# Shaping a nanobody against a lactose-specific PTS IIa component

The nanobody covers a mostly helical surface on the lactose-specific IIa component of an Erysipelotrichales phosphotransferase system (PTS). One helix supplies most of the site, with glutamates at either end and hydrophobic side chains, serines and a tyrosine between them.

Target: MEELEISLMQIISYSGEARSLCFEALQSYRDGDKEAGRKQYKDAEENLYTAKRAHSRILKQSANGEFDQISLLMVHAEDQMMASEIIYQMTRELFHCMSETKG

Starting nanobody: QVQLQESGGGLVQPGGSLRLSCIASGRTDSIDLTGWFRQVPGKERTFVSGIFSSNGRTYYVNSVKGRFTISRDRAKNTVYLQMNSLKPEDTAVYYCAAQDASEDRSYWGQGTQVTVSS

Computed backbone of the complex, before any changes:
Amino acid sequence: MEELEISLMQIISYSGEARSLCFEALQSYRDGDKEAGRKQYKDAEENLYTAKRAHSRILKQSANGEFDQISLLMVHAEDQMMASEIIYQMTRELFHCMSETKG
Amino acid sequence: QVQLQESGGGLVQPGGSLRLSCIASGRTDSIDLTGWFRQVPGKERTFVSGIFSSNGRTYYVNSVKGRFTISRDRAKNTVYLQMNSLKPEDTAVYYCAAQDASEDRSYWGQGTQVTVSS
């Protein structure tokens, strides 16, 4: 029970942090500070990894039959992690587009 | 190794406000994420809001966005939950929890009662 609660907090919070860092990385790149942008993107990856690790703990609990029903908080955690994964991947594609527009 | 103490709960009328405090003591330097949870009697304890120690960024569940604000005072090792526009459904025991990323370990306070009724 306490493991589920902490895992949900971690998923929501680390996913949100990863998402924020992706937007900051794009802003840094547009401002010409590519080094800051790459660092922020790497930091986003680390936060997303932490969220995914917490998600794996929930998947293990589900496989063991430890849930009677799905809560709205679980649904929110899932949608926050998926949104952040998509934004993370799109950020990489946007970096490629920005590099290709001039050269 | 980390101890958490909540305070600030009480009885308040609908529409009112309360500020909860969570004071951390012990080896707090590796705490990465602190959050608030709440539990209505007979129901599961649920996440409310979290804040990162490093950059102060905050996260909220939808039911409290715009009404609750989590914040911190690093000098006091204290995390706050400002609860505005309180509703009867906010009645619960509120718990503070902290995650130590380096040890993959969590800590809980004993809780503080918030009651919203006329």

All structures and binding outcomes here come from computation, not measurement. Numbering is sequential along each chain rather than by an antibody scheme.

At the start, the binder's CDR1 residue L33 and CDR2 residue F52 meet target S13 and Y14, while its N55, R57 and Y59 surround target E17. Framework residues F37, F47 and W108 together cover target I6, M9 and I12. Each trial makes swaps in the template, the best nanobody so far, and is compared with it.

## Trial 1: F52→K/D100→V

The pair F52→K/D100→V is predicted to impair binding. F52 lies against target S13, Y14 and E17, whereas D100 in CDR3 has no lasting contact. The variant cannot be placed reliably, and this trial alone cannot separate the swaps.

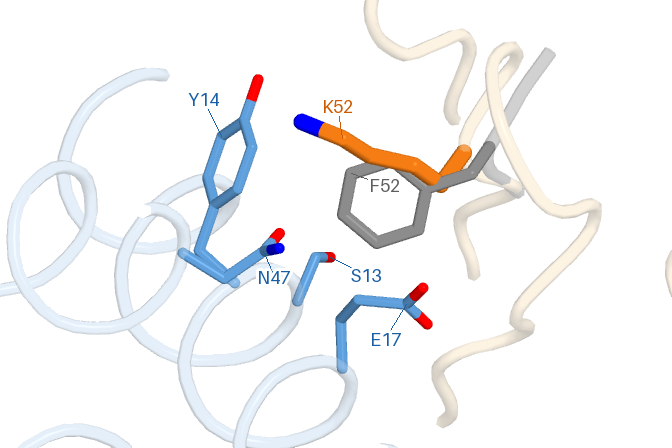
F52→K on the earlier pose, with the old side chain gray, the new one orange and target S13, Y14, E17 and N47 blue. Here and below, any dashes link polar atoms that lie close in one sampled model; a bond that most other predictions lack is treated as absent in the text.

## Trial 2: F52→K

Alone, F52→K is disfavored by the calculation, again with an uncertain pose. Lysine could in principle pair with target E17, but its flexible chain probably replaces the ring's flat surface poorly.

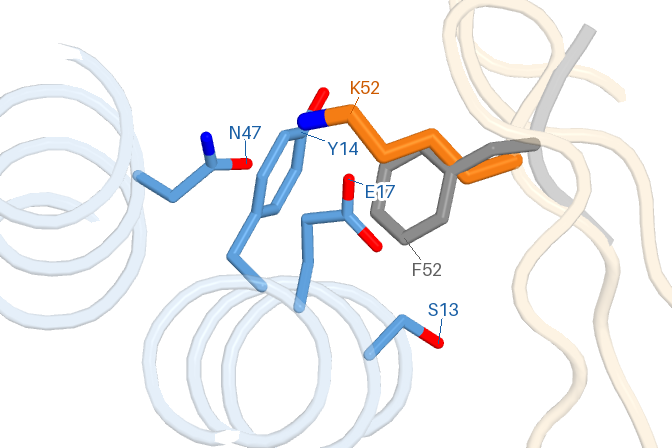
F52→K on the earlier pose, beside target S13, Y14, E17 and N47.

## Trial 3: N55→S/E103→K

Together, N55→S/E103→K are predicted to boost binding greatly, and both enter the template. Serine keeps asparagine's hydrogen bond to target E17. In CDR3, K103 reaches target Y14 and T50, where glutamate had no stable partner. The gain could come from either swap or both.

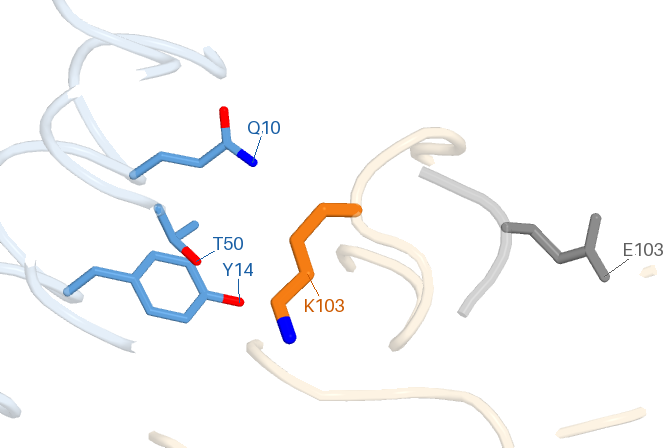
E103→K near target Q10, Y14 and T50, with the old binder laid onto the new pose.

## Trial 4: F52→Y

With F52→Y, the nanobody is predicted to bind far worse. Tyrosine adds only a hydroxyl, yet no dependable pose emerges. The ring's seat against target S13, Y14 and E17 may leave no room for it.

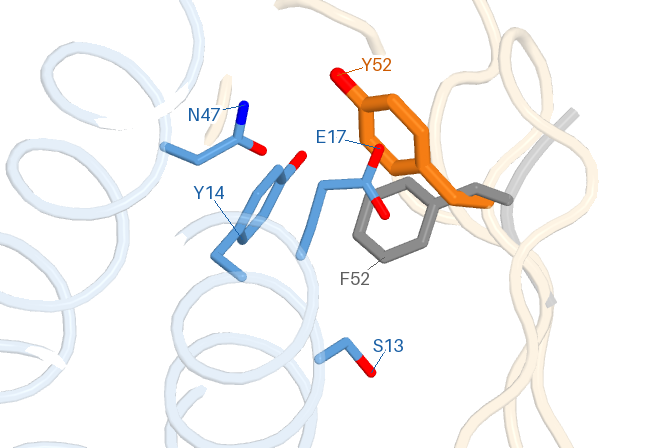
F52→Y beside target S13, Y14, E17 and N47.

## Trial 5: F52→Y/Y59→E

The calculation strongly disfavors F52→Y/Y59→E and leaves the pose unresolved. Y59 had covered target S13, G16 and E17, hydrogen bonding to the last two. Glutamate might repel target E17, but F52→Y already causes a large loss alone.

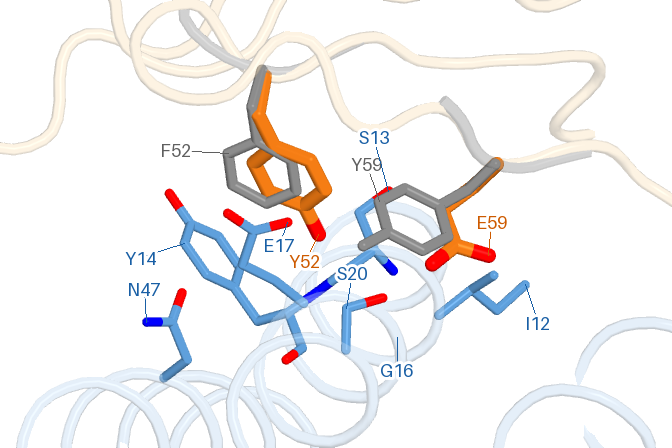
F52→Y/Y59→E on the earlier pose, near target S13, Y14, G16, E17 and S20.

## Trial 6: L33→E

L33→E is predicted to diminish binding. This CDR1 position trades contact with target M9, S13 and Y14 for a hydrogen bond to S13, and binder K103 loses its contacts as D32 and A101 settle against target Y14. The new bond probably cannot repay the cost of partly burying a charge.

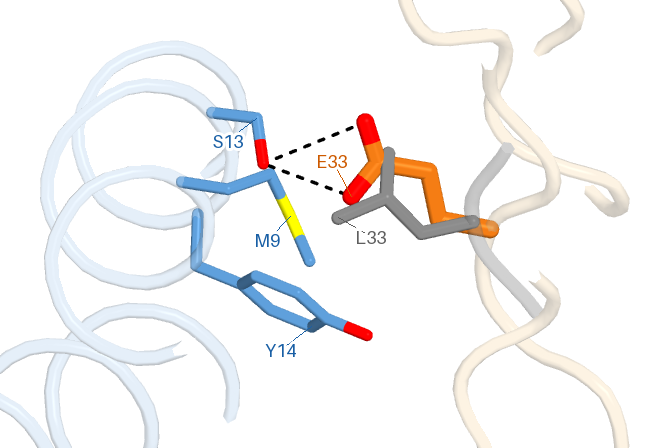
L33→E among target M9, S13 and Y14.

## Trial 7: F52→T

F52→T is predicted to be very harmful. No trustworthy pose is available, but a small, branched threonine is unlikely to span target S13, Y14 and E17 as the ring does.

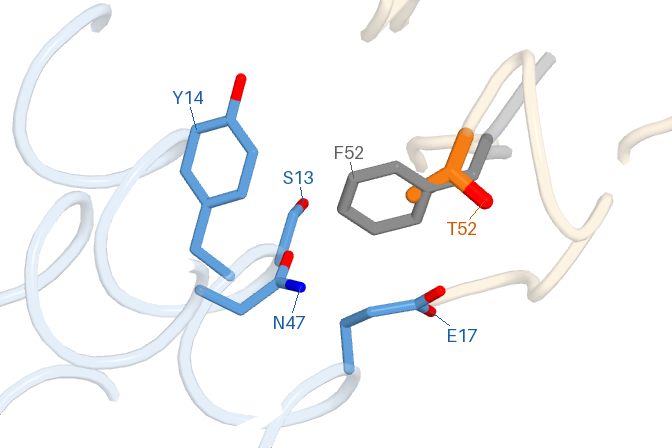
F52→T beside target S13, Y14, E17 and N47.

## Trial 8: S55→E

The swap S55→E is predicted to impair binding severely. Serine's hydroxyl bonds to target E17, and a carboxylate in its place would presumably repel that partner. The variant's pose is too uncertain to confirm this.

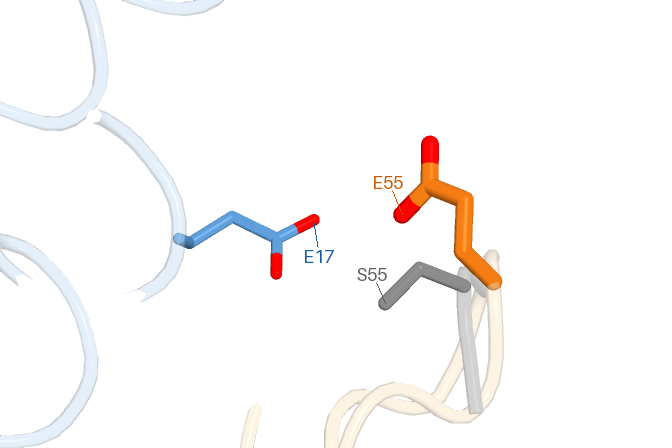
S55→E next to target E17.

## Trial 9: A101→K

A101→K is favored by the calculation and joins the template. Neither side chain at this CDR3 position touches the target consistently, and binder Y59 loses its packing against target E17, so the contacts do not explain the gain. Longer-range attraction to the acidic surface is one possibility.

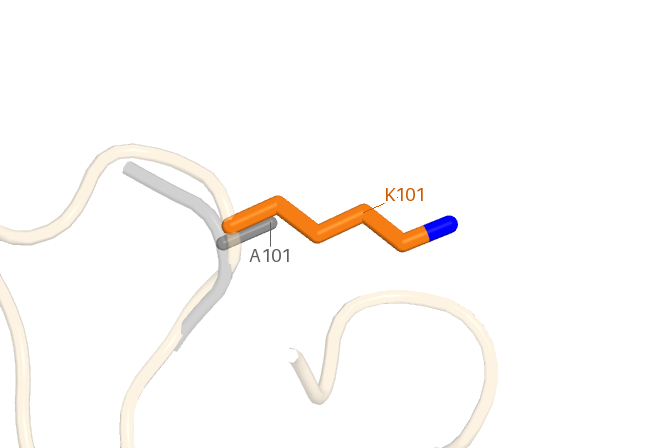
A101→K, with no target residue close enough to draw.

## Trial 10: Y59→N

The Y59→N variant is predicted to bind worse. Asparagine touches and hydrogen bonds to target S13, but gives up tyrosine's bonds to the target's G16 and E17 backbone and E17 side chain. It appears too short to reach them.

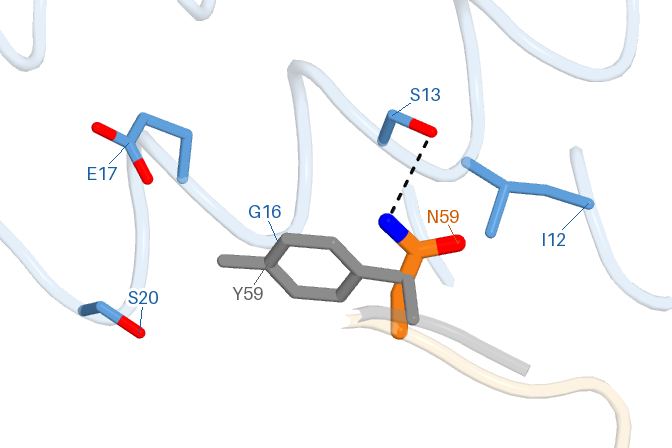
Y59→N near target I12, S13, G16, E17 and S20.

## Trial 11: G35→M

G35→M is predicted to be harmful. This CDR1 glycine only grazes target M9. Methionine reaches target I6, but binder L33 loses target M9 and S13, and binder F37 shifts from target E5 to I6. The added bulk seems to disturb its neighbors' fit.

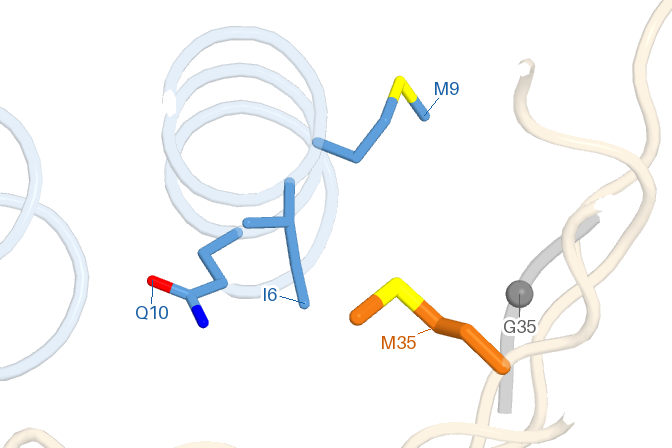
G35→M near target I6, M9 and Q10.

## Trial 12: R57→D

R57→D is predicted to diminish binding sharply. The CDR2 arginine forms salt bridges with target E17 and E24. Aspartate puts a negative charge near both, probably turning attraction into repulsion.

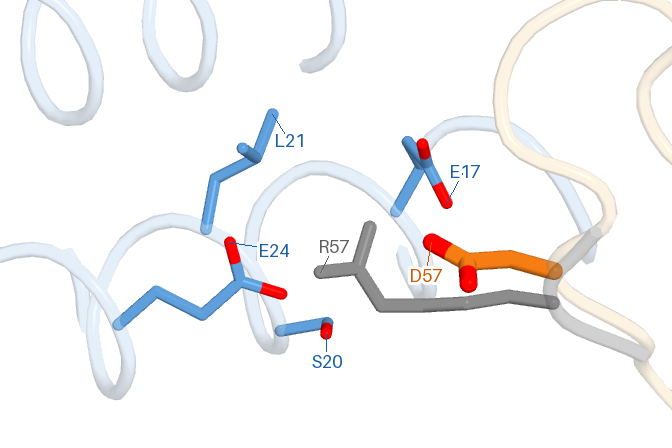
R57→D facing target E17, S20, L21 and E24.

## Trial 13: T58→A

T58→A is predicted to improve binding and is carried forward. Neither residue has a persistent target contact. Its neighbor Y59, however, regains packing against target E17 and adds a hydrogen bond to target S20, while binder R45 loses its salt bridge to target E2. The benefit may come indirectly, from how CDR2 settles.

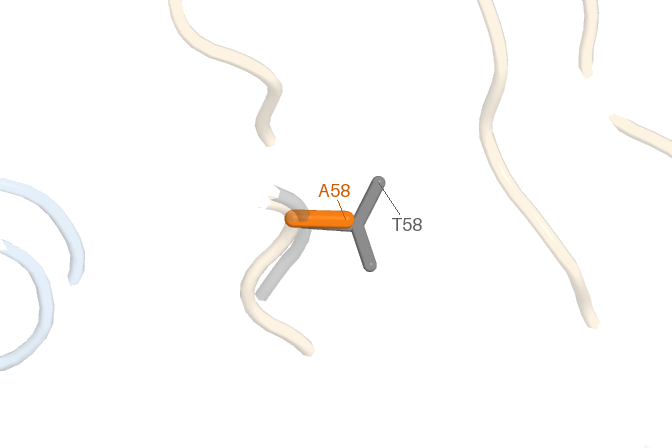
T58→A, with no target residue close enough to draw.

## Trial 14: S55→M/Y59→F

The combination S55→M/Y59→F is heavily disfavored by the calculation. Methionine loses serine's bond to target E17. Phenylalanine still rests on target S13, G16 and E17, but makes none of tyrosine's hydrogen bonds. The missing hydroxyls are a likely cause, though neither swap is isolated.

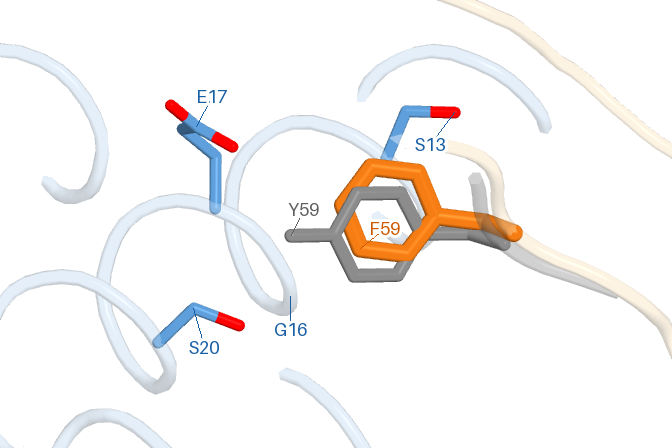
Y59→F against target S13, G16, E17 and S20.

## Trial 15: K103→E

The reversal K103→E is predicted to be harmless, leaving binding about the same, and the template keeps lysine. The lost contacts with target Y14 and T50 thus seem dispensable. This points to N55→S as the main contributor in trial 3, although the template has changed since then.

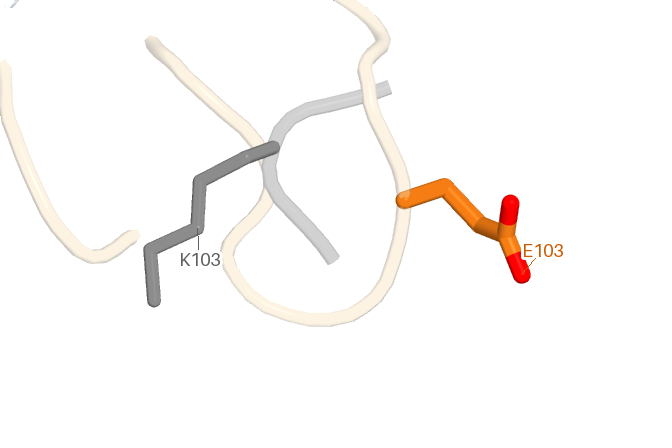
K103→E with the old binder laid onto the new pose and no target residue close enough to draw.

## Trial 16: L33→P

With L33→P, the design is predicted to bind much worse and has no well-defined pose. Proline lacks leucine's reach toward target M9, S13 and Y14, and its constrained backbone may also distort CDR1.

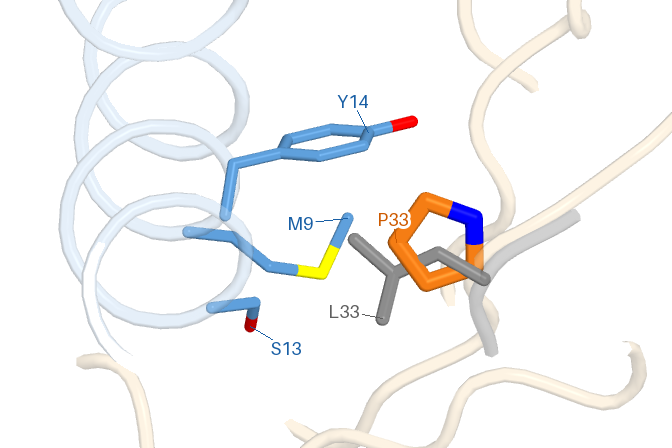
L33→P among target M9, S13 and Y14.

## Trial 17: F52→K

On the current template, F52→K is again predicted to impair binding. This time there is a pose to read: lysine touches target Y14 and E17 but loses S13 and forms no salt bridge. Binder Y59 also loses its bonds to target G16 and S20, suggesting that the ring helps seat CDR2.

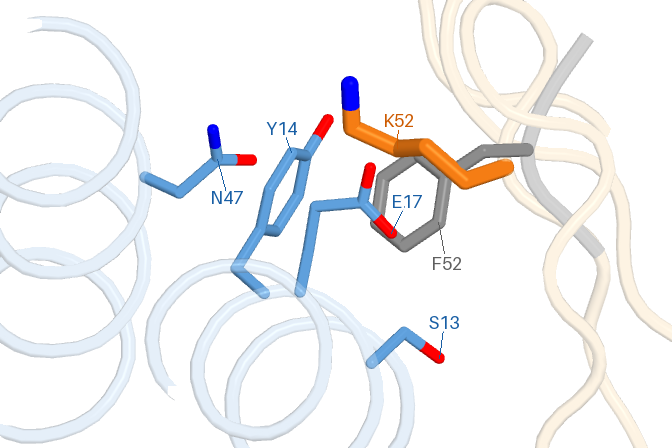
F52→K beside target S13, Y14, E17 and N47.

## Trial 18: L33→F

L33→F is predicted to diminish binding greatly. The ring keeps target M9 and S13 but loses Y14, and the salt bridge from binder R45 to target E5 disappears. Both side chains are hydrophobic, so size and shape are the likely problem.

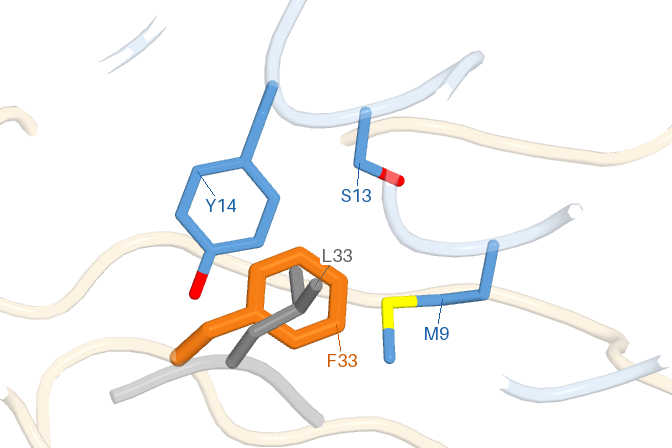
L33→F among target M9, S13 and Y14.

## What this target wants from a binder

The best design carries N55→S/T58→A/A101→K/E103→K. It is predicted to bind far better than the starting nanobody, with a confidently modelled interface.

Final nanobody: QVQLQESGGGLVQPGGSLRLSCIASGRTDSIDLTGWFRQVPGKERTFVSGIFSSSGRAYYVNSVKGRFTISRDRAKNTVYLQMNSLKPEDTAVYYCAAQDKSKDRSYWGQGTQVTVSS

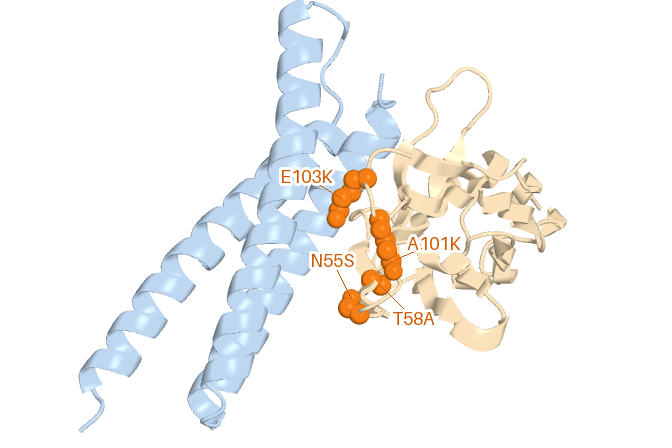
The whole complex, with the target pale blue, the binder pale orange and side chains that differ from the start as orange spheres.

The predictions favor closely fitted hydrophobic side chains around target S13 and Y14: leucine at binder position 33 and phenylalanine at 52, which outperform every replacement tried. Around target E17 and E24, they favor hydrogen bond donors and positive charge, supplied by the binder's small S55, long R57 and aromatic Y59. Framework F37, F47 and W108 cover the hydrophobic stretch of the helix, though no trial tests them.

Away from direct contact, the calculation prefers alanine at binder position 58 and lysine at 101, while 103 accepts either charge. It argues against acidic side chains at 33, 55 and 57, a bulky methionine at 35, and stripping CDR2 of the hydroxyls that bond to target E17.